# A nanobody against a Piscibacillus hydrolase-like domain

A loop glutamine stands out at this site, with aromatic side chains from two of the starting nanobody's binding loops gathered around it. It belongs to the target, a KANL3/Tex30 alpha/beta hydrolase-like domain-containing protein from Piscibacillus. All structures and outcomes here are computed predictions, untested by experiment.

Target sequence: MKFLKKDVKSNGKTIQYTLITQKSDQLVIVLPGAGYTAQAPWLYYSTSLFVEKDYDVLHVNYSYTQNEFEALGATGFSQDVCQVINQVVSNYKEIIFCAKSLGTLALSHIIDEYQPSYSIWLTPLLQRDDVYQKLIETDYRGLIVIGDEDPCYIEDRFNDIKDNSSLRLTLIKGANHGLELKDQHPSHSIDVLKDYLNQLDHILC

Starting nanobody: QLQLVESGGGLVQAGGSMRLSCAASRNVIFYWVGWHRQAPGKQRELVAKIFSSYKYYADSVKGRFTISRDNTKNTVYLQMNSLKVEDTAVYYCAALDINTYQTYWGQGTQVTVSS

Folding the sequences together gives this model.
Amino acid sequence: MKFLKKDVKSNGKTIQYTLITQKSDQLVIVLPGAGYTAQAPWLYYSTSLFVEKDYDVLHVNYSYTQNEFEALGATGFSQDVCQVINQVVSNYKEIIFCAKSLGTLALSHIIDEYQPSYSIWLTPLLQRDDVYQKLIETDYRGLIVIGDEDPCYIEDRFNDIKDNSSLRLTLIKGANHGLELKDQHPSHSIDVLKDYLNQLDHILC
Amino acid sequence: QLQLVESGGGLVQAGGSMRLSCAASRNVIFYWVGWHRQAPGKQRELVAKIFSSYKYYADSVKGRFTISRDNTKNTVYLQMNSLKVEDTAVYYCAALDINTYQTYWGQGTQVTVSS
Repeated sequence: MKFLKKDVKSNGKTIQYTLITQKSDQLVIVLPGAGYTAQAPWLYYSTSLFVEKDYDVLHVNYSYTQNEFEALGATGFSQDVCQVINQVVSNYKEIIFCAKSLGTLALSHIIDEYQPSYSIWLTPLLQRDDVYQKLIETDYRGLIVIGDEDPCYIEDRFNDIKDNSSLRLTLIKGANHGLELKDQHPSHSIDVLKDYLNQLDHILC
Repeated sequence: QLQLVESGGGLVQAGGSMRLSCAASRNVIFYWVGWHRQAPGKQRELVAKIFSSYKYYADSVKGRFTISRDNTKNTVYLQMNSLKVEDTAVYYCAALDINTYQTYWGQGTQVTVSS
């Protein structure tokens, strides 16, 4: 197993990425949040499980200030993400996405280009029309995970997405945008993560 | 730390219009930004909030108030039309960071609607 740390220049910015390779023919593309990096708990342990399941894993490690992102916009951000993915994607027969928060914006714009066999949408930005519209329209199978204490949770939009038979939705009572149970013992948040990893393990059979 | 400064409050006759501004000390694209109000003797209540393209309005102001934002100025606006005496309150700008869950508050601006 090798960790290949590389970068690519896009829109005047250098975008870091890490390819974790065991020479598999299947790839998981991890699209992190703004500040919620691939090293944060849900993405860290998701990566561990993907490696155990014989996937190569691409971490797209973009890092924008809020001003940089405002100037870039969703289209420019999605182009940056594609520039990274396209460095490696041609080597793989199967693609899975695992996107968190800001990463779900990129995924909503690019999913049709890569036609993944599965997609995981952690804390999707349901307040955004482009994310919402993709989730009600998509034919790609996927899992959505969000907490009912997440500021991005919008009940009407979540209920509309339930009608999409391609998607499985998990609503975690009491979880925030970090998928943590505030005002409880920290081990309860670990139990939530464990339940997700068990669900993901079952999906990746 | 994020700082919020409200402006635009004052005295207006019923049926009139007024626009409030909330200037943020930095970019707030990952925040819910909104307006709360507190009338004398009442609890503070949410009036309107905006995040990206999504807008929310309390039932009491729907169709009369419009929230908008200008990200180049880090400013959120509340356009208040068809004002009623019941709209008299101190209006507070608030921003909720979706990553830390911390809420930042402005100092408030008085809106007085006279009959």

Numbering runs sequentially along each chain, without an antibody scheme. The glutamine is target Gln127, met by the binder's Trp32, Phe51 and Tyr54. CDR1 also covers the target helix carrying Gln66 and Phe69, while CDR3 reaches target Pro151 and His177. Each step mutates the parent sequence, meaning the best design so far.

## Contacts across the three CDRs

The first step changes tyrosine 31 to tryptophan in CDR1. The variant's predicted binding underperforms the parent sequence. Tyr31 only grazes target Gln66, yet with tryptophan the nanobody has no reliable placement. So slight a contact does not explain the loss.

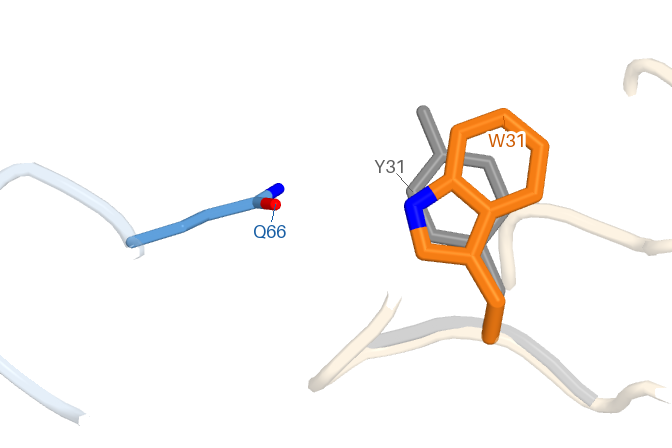
Tyrosine 31 to tryptophan beside target Gln66, with the old side chain gray, the new one orange and the target blue. Only one of the repeated predictions is pictured each time, with dashes for its possible hydrogen bonds; the description keeps to bonds found in a majority of the models.

For serine 53 to tryptophan, in CDR2, the prediction is a large loss of affinity. Ser53 hydrogen-bonds to both the backbone and side chain of target Asp129, whereas the variant fails to dock convincingly. A bulky indole probably cannot fit where the small hydroxyl sits.

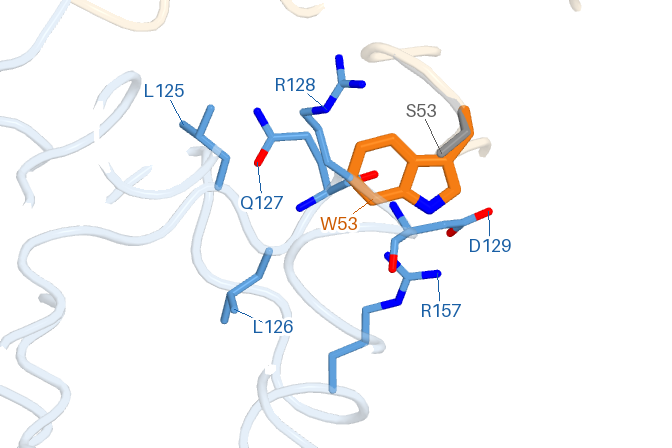
Serine 53 to tryptophan, laid onto the earlier pose, with target Leu125 through Asp129 and Arg157.

Changing phenylalanine 51 to leucine in CDR2 and tyrosine 101 to lysine in CDR3 weakens modelled binding. Phe51 rests against target Gln127. Tyr101 lies on target Asn176 and His177, hydrogen-bonding to Asn176 and the backbone of His177 and Gly178. The variant's pose is uncertain, and although a flexible lysine seems a poor substitute for that ring, neither mutation is tested alone.

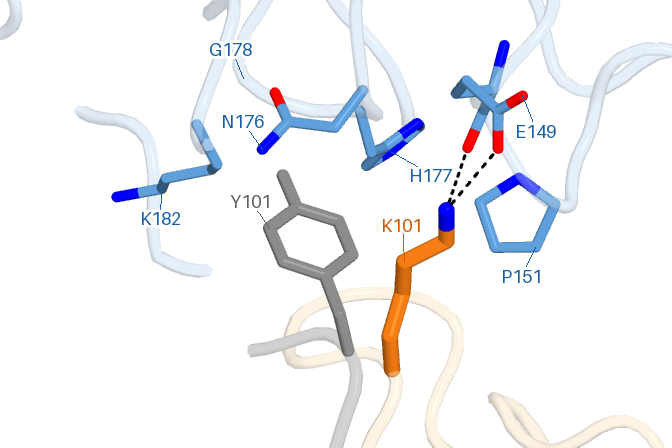
Tyrosine 101 to lysine, with target Pro151, Asn176, His177, Gly178 and Lys182.

With asparagine 27 to aspartate in CDR1 and tyrosine 101 to phenylalanine, computed binding falls below that of the parent sequence. Asn27 touches target Gln66 and hydrogen-bonds to Asn67, but no dependable pose emerges for the variant. Each mutation removes a hydrogen-bond donor, an amide at 27 and a hydroxyl at 101, so either could be responsible.

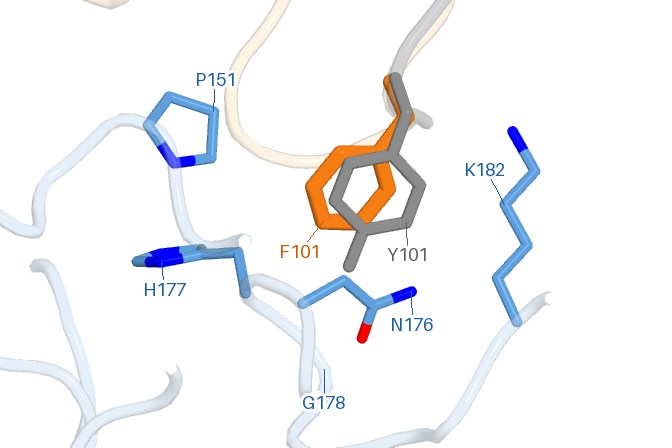
Tyrosine 101 to phenylalanine, with target Pro151, Asn176, His177 and Gly178.

## Around CDR2 and the target's Gln127 loop

For serine 53 to aspartate, the predicted outcome is a gain of affinity, and the mutation is carried forward. Asp53 keeps the hydrogen bond to the backbone of target Asp129, exchanges the side-chain bond for packing, and adds a main-chain hydrogen bond with target Gln127. Nearby, binder Phe51 reaches target Cys152, Ser52 meets Gln127, and Tyr54 bonds to Asp156, while CDR1 gives up some packing. Two carboxylates now sit close together, so the better seating of CDR2 presumably outweighs their repulsion.

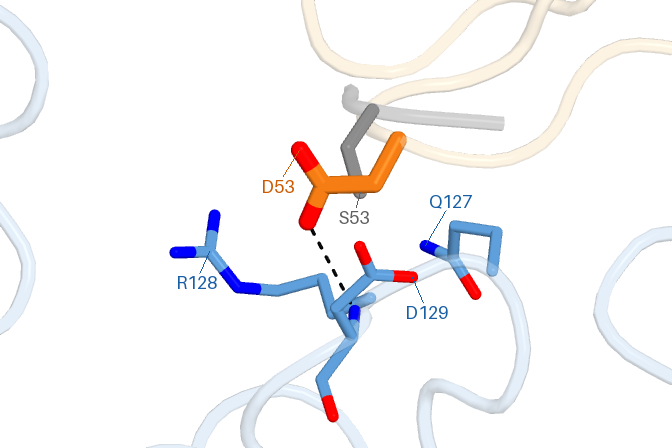
Serine 53 to aspartate, with target Gln127, Arg128 and Asp129.

What serine 52 to tyrosine does to predicted binding is weaken it. Tyr52 keeps serine's contact with target Gln127 and adds packing and a hydrogen bond to Arg128. In CDR3, however, Leu96 leaves target Pro151, and Tyr101 loses its bond to Asn176 and its packing against His177. Accommodating the ring may shift the nanobody at CDR3's expense.

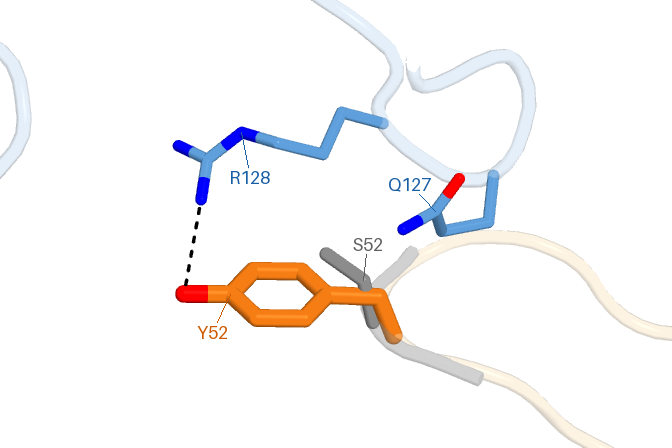
Serine 52 to tyrosine, with target Gln127 and Arg128.

A variant with aspartate 53 to alanine and isoleucine 98 to leucine is predicted to bind far less well than the parent sequence. It finds no settled pose. Alanine cannot make a side-chain hydrogen bond to target Asp129, and leucine reshapes the CDR3 contact with target Pro151. The two effects cannot be separated.

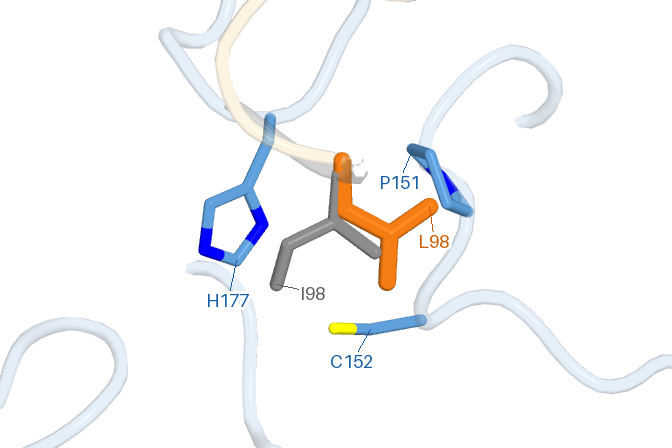
Isoleucine 98 to leucine, laid onto the earlier pose, with target Pro151, Cys152 and His177.

Tyrosine 54 to lysine gives a large computed loss of affinity. Tyr54 pairs its backbone with target Gln127, spreads across Gln127, Ile154, Asp156 and Arg157, and hydrogen-bonds to Asp156. The lysine variant cannot be placed with confidence, perhaps because it loses that broad aromatic face and brings positive charge near target Arg157.

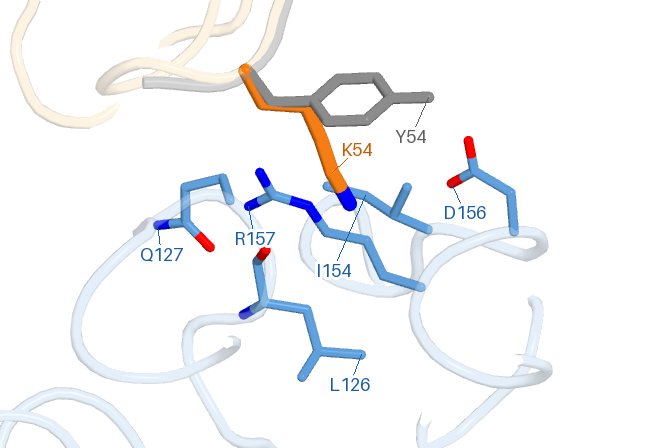
Tyrosine 54 to lysine, laid onto the earlier pose, with target Gln127, Ile154, Asp156 and Arg157.

Changing serine 52 to aspartate strengthens modelled binding, and it joins Asp53 in the parent sequence. Where serine simply touches target Gln127, aspartate also hydrogen-bonds to it and forms a salt bridge with target Arg128. Binder Ile29 gains contact with target Gln66, although Phe51 leaves Cys152 and Tyr54 stops packing against Asp156. A short acid appears to engage the arginine without the disturbance that tyrosine causes.

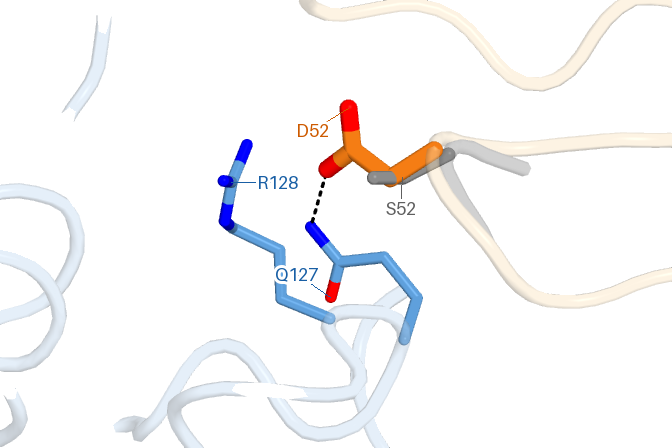
Serine 52 to aspartate, with target Gln127 and Arg128.

With asparagine 27 to tyrosine and aspartate 53 to tyrosine, predicted binding falls far short of the parent sequence. Asn27 now only brushes the target helix, whereas Asp53 is closely engaged with target Gln127 and Asp129. The variant has no trustworthy pose. The earlier tryptophan result casts suspicion on bulk at 53, though this pair cannot establish it.

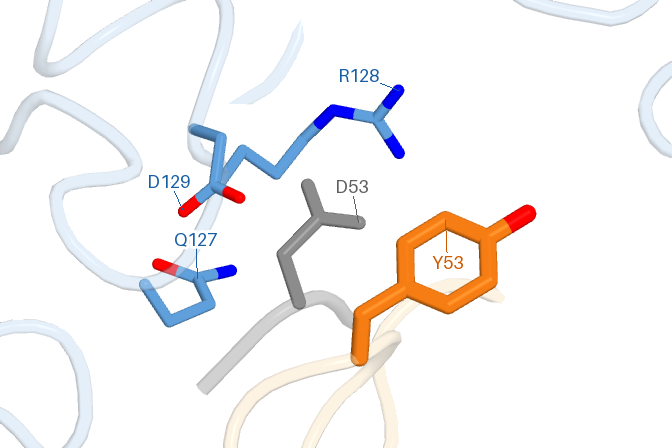
Aspartate 53 to tyrosine, with target Gln127, Arg128 and Asp129.

For aspartate 52 to leucine, the expected outcome is a large loss of affinity. Leucine is similar in size but can supply neither the hydrogen bond to target Gln127 nor the salt bridge to Arg128, and docking becomes uncertain. That suggests polarity and charge matter here.

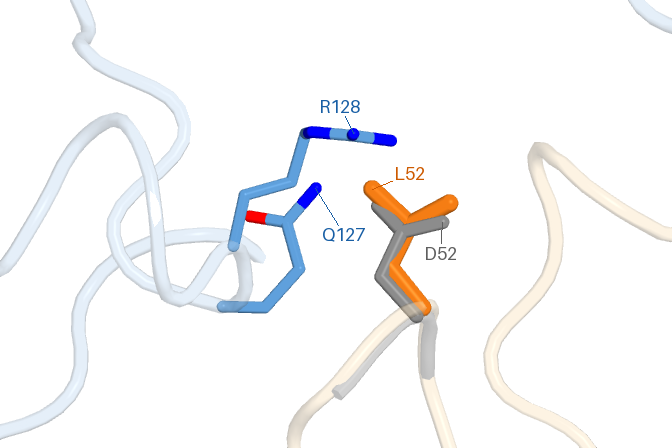
Aspartate 52 to leucine, laid onto the earlier pose, with target Gln127 and Arg128.

## CDR1 and the target's Gln66 helix

Together, phenylalanine 30 to tryptophan and phenylalanine 51 to leucine strengthen predicted binding, and both are kept. Trp30 retains the contacts with target Gln66 and Phe69 and extends to Ala34, while Leu51 lies against target Gln127 as phenylalanine does. The larger ring may cover this patch more fully, but the gain belongs to the pair. Leucine's acceptance here hints that Lys101 is the liability in its earlier pairing, although the background differs.

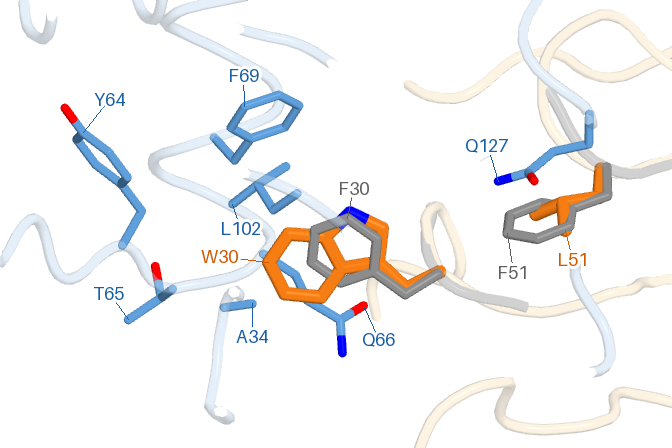
Phenylalanine 30 to tryptophan and phenylalanine 51 to leucine, with target Ala34, Gln66, Phe69 and Gln127.

## CDR3 and CDR2 on the target's loops

With isoleucine 98 to tyrosine and tyrosine 101 to histidine, computed binding roughly parallels the parent sequence, which stays unchanged. Tyr98 reaches beyond target Pro151 to Leu125, Cys152 and His177. His101 preserves tyrosine's packing and its bond to the backbone of target His177, but loses the one to Gly178. CDR1 also gains contacts through Ile29 and Trp32, so gains and losses may cancel.

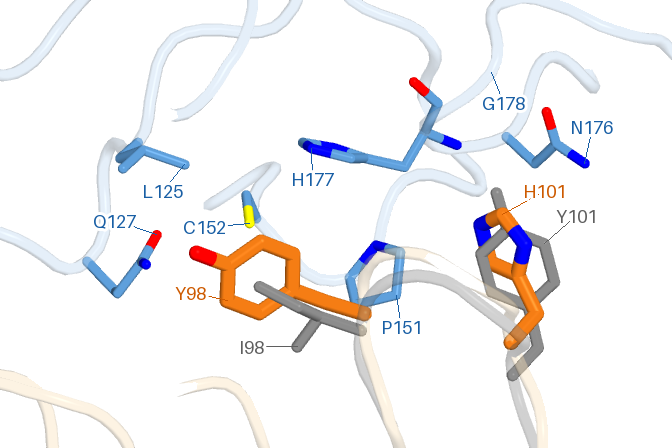
Isoleucine 98 to tyrosine and tyrosine 101 to histidine, with target Leu125, Pro151, Cys152 and Asn176 through Gly178.

Aspartate 53 to tyrosine, on its own, brings a large predicted loss of affinity. The hydrogen bonds to target Gln127 and Asp129 disappear, and Tyr53 makes no lasting contact. Binder Trp30 also moves from target Ala34 to Leu102 and Leu125. Tyrosine alone is thus enough to do the damage, probably because it is too large to sit against the loop.

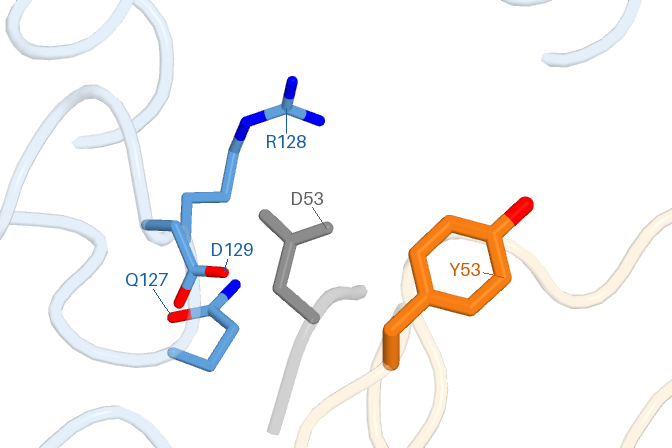
Aspartate 53 to tyrosine, beside target Gln127, Arg128 and Asp129.

Combining aspartate 53 to isoleucine with tyrosine 101 to glutamine greatly weakens modelled binding. No clear pose remains. Isoleucine offers no polar side chain to target Asp129, and glutamine removes the ring lying on target Pro151, Asn176 and His177. Either or both could account for the loss.

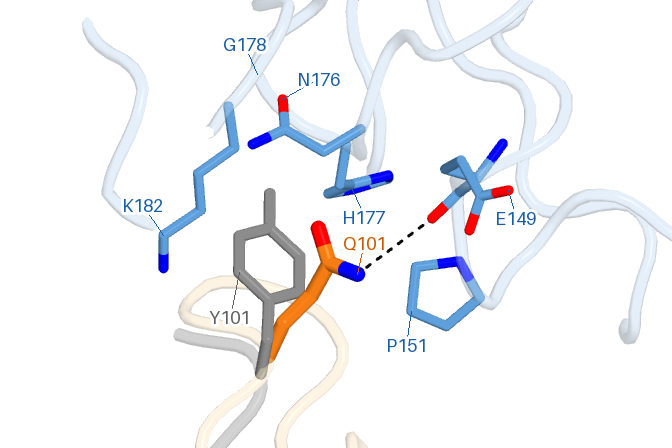
Tyrosine 101 to glutamine, with target Pro151, Asn176, His177 and Gly178.

## The whole interface

The best design carries Trp30, Leu51, Asp52 and Asp53. It is predicted to bind far better than the starting nanobody, with a confidently modelled interface.

Final sequence: QLQLVESGGGLVQAGGSMRLSCAASRNVIWYWVGWHRQAPGKQRELVAKILDDYKYYADSVKGRFTISRDNTKNTVYLQMNSLKVEDTAVYYCAALDINTYQTYWGQGTQVTVSS

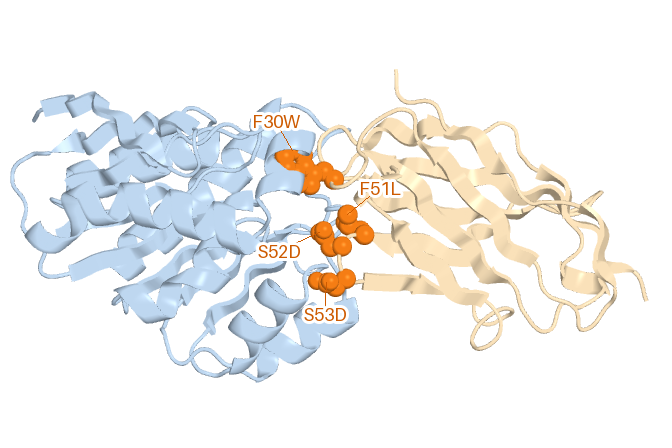
The final complex, with the target pale blue, the binder pale orange and side chains that differ from the start as orange spheres.

The predictions favor a binder anchored by CDR2 along the target's Gln127 loop. Position 52 prefers a short acid facing target Arg128. Position 53 suits a small hydrogen-bonding side chain, with aspartate ahead of serine despite nearby target Asp129 and Asp130. Position 54 favors tyrosine over lysine against target Ile154, Asp156 and Arg157.

Around that anchor, the predictions favor tryptophan at 30, against target Ala34, Gln66 and Phe69, in combination with leucine at 51. At 101 they lean toward a hydrogen-bonding ring beside target His177, though that evidence comes entirely from paired mutations. They argue against bulky aromatics at 52 or 53, leucine at 52, lysine at 54 and tryptophan at 31.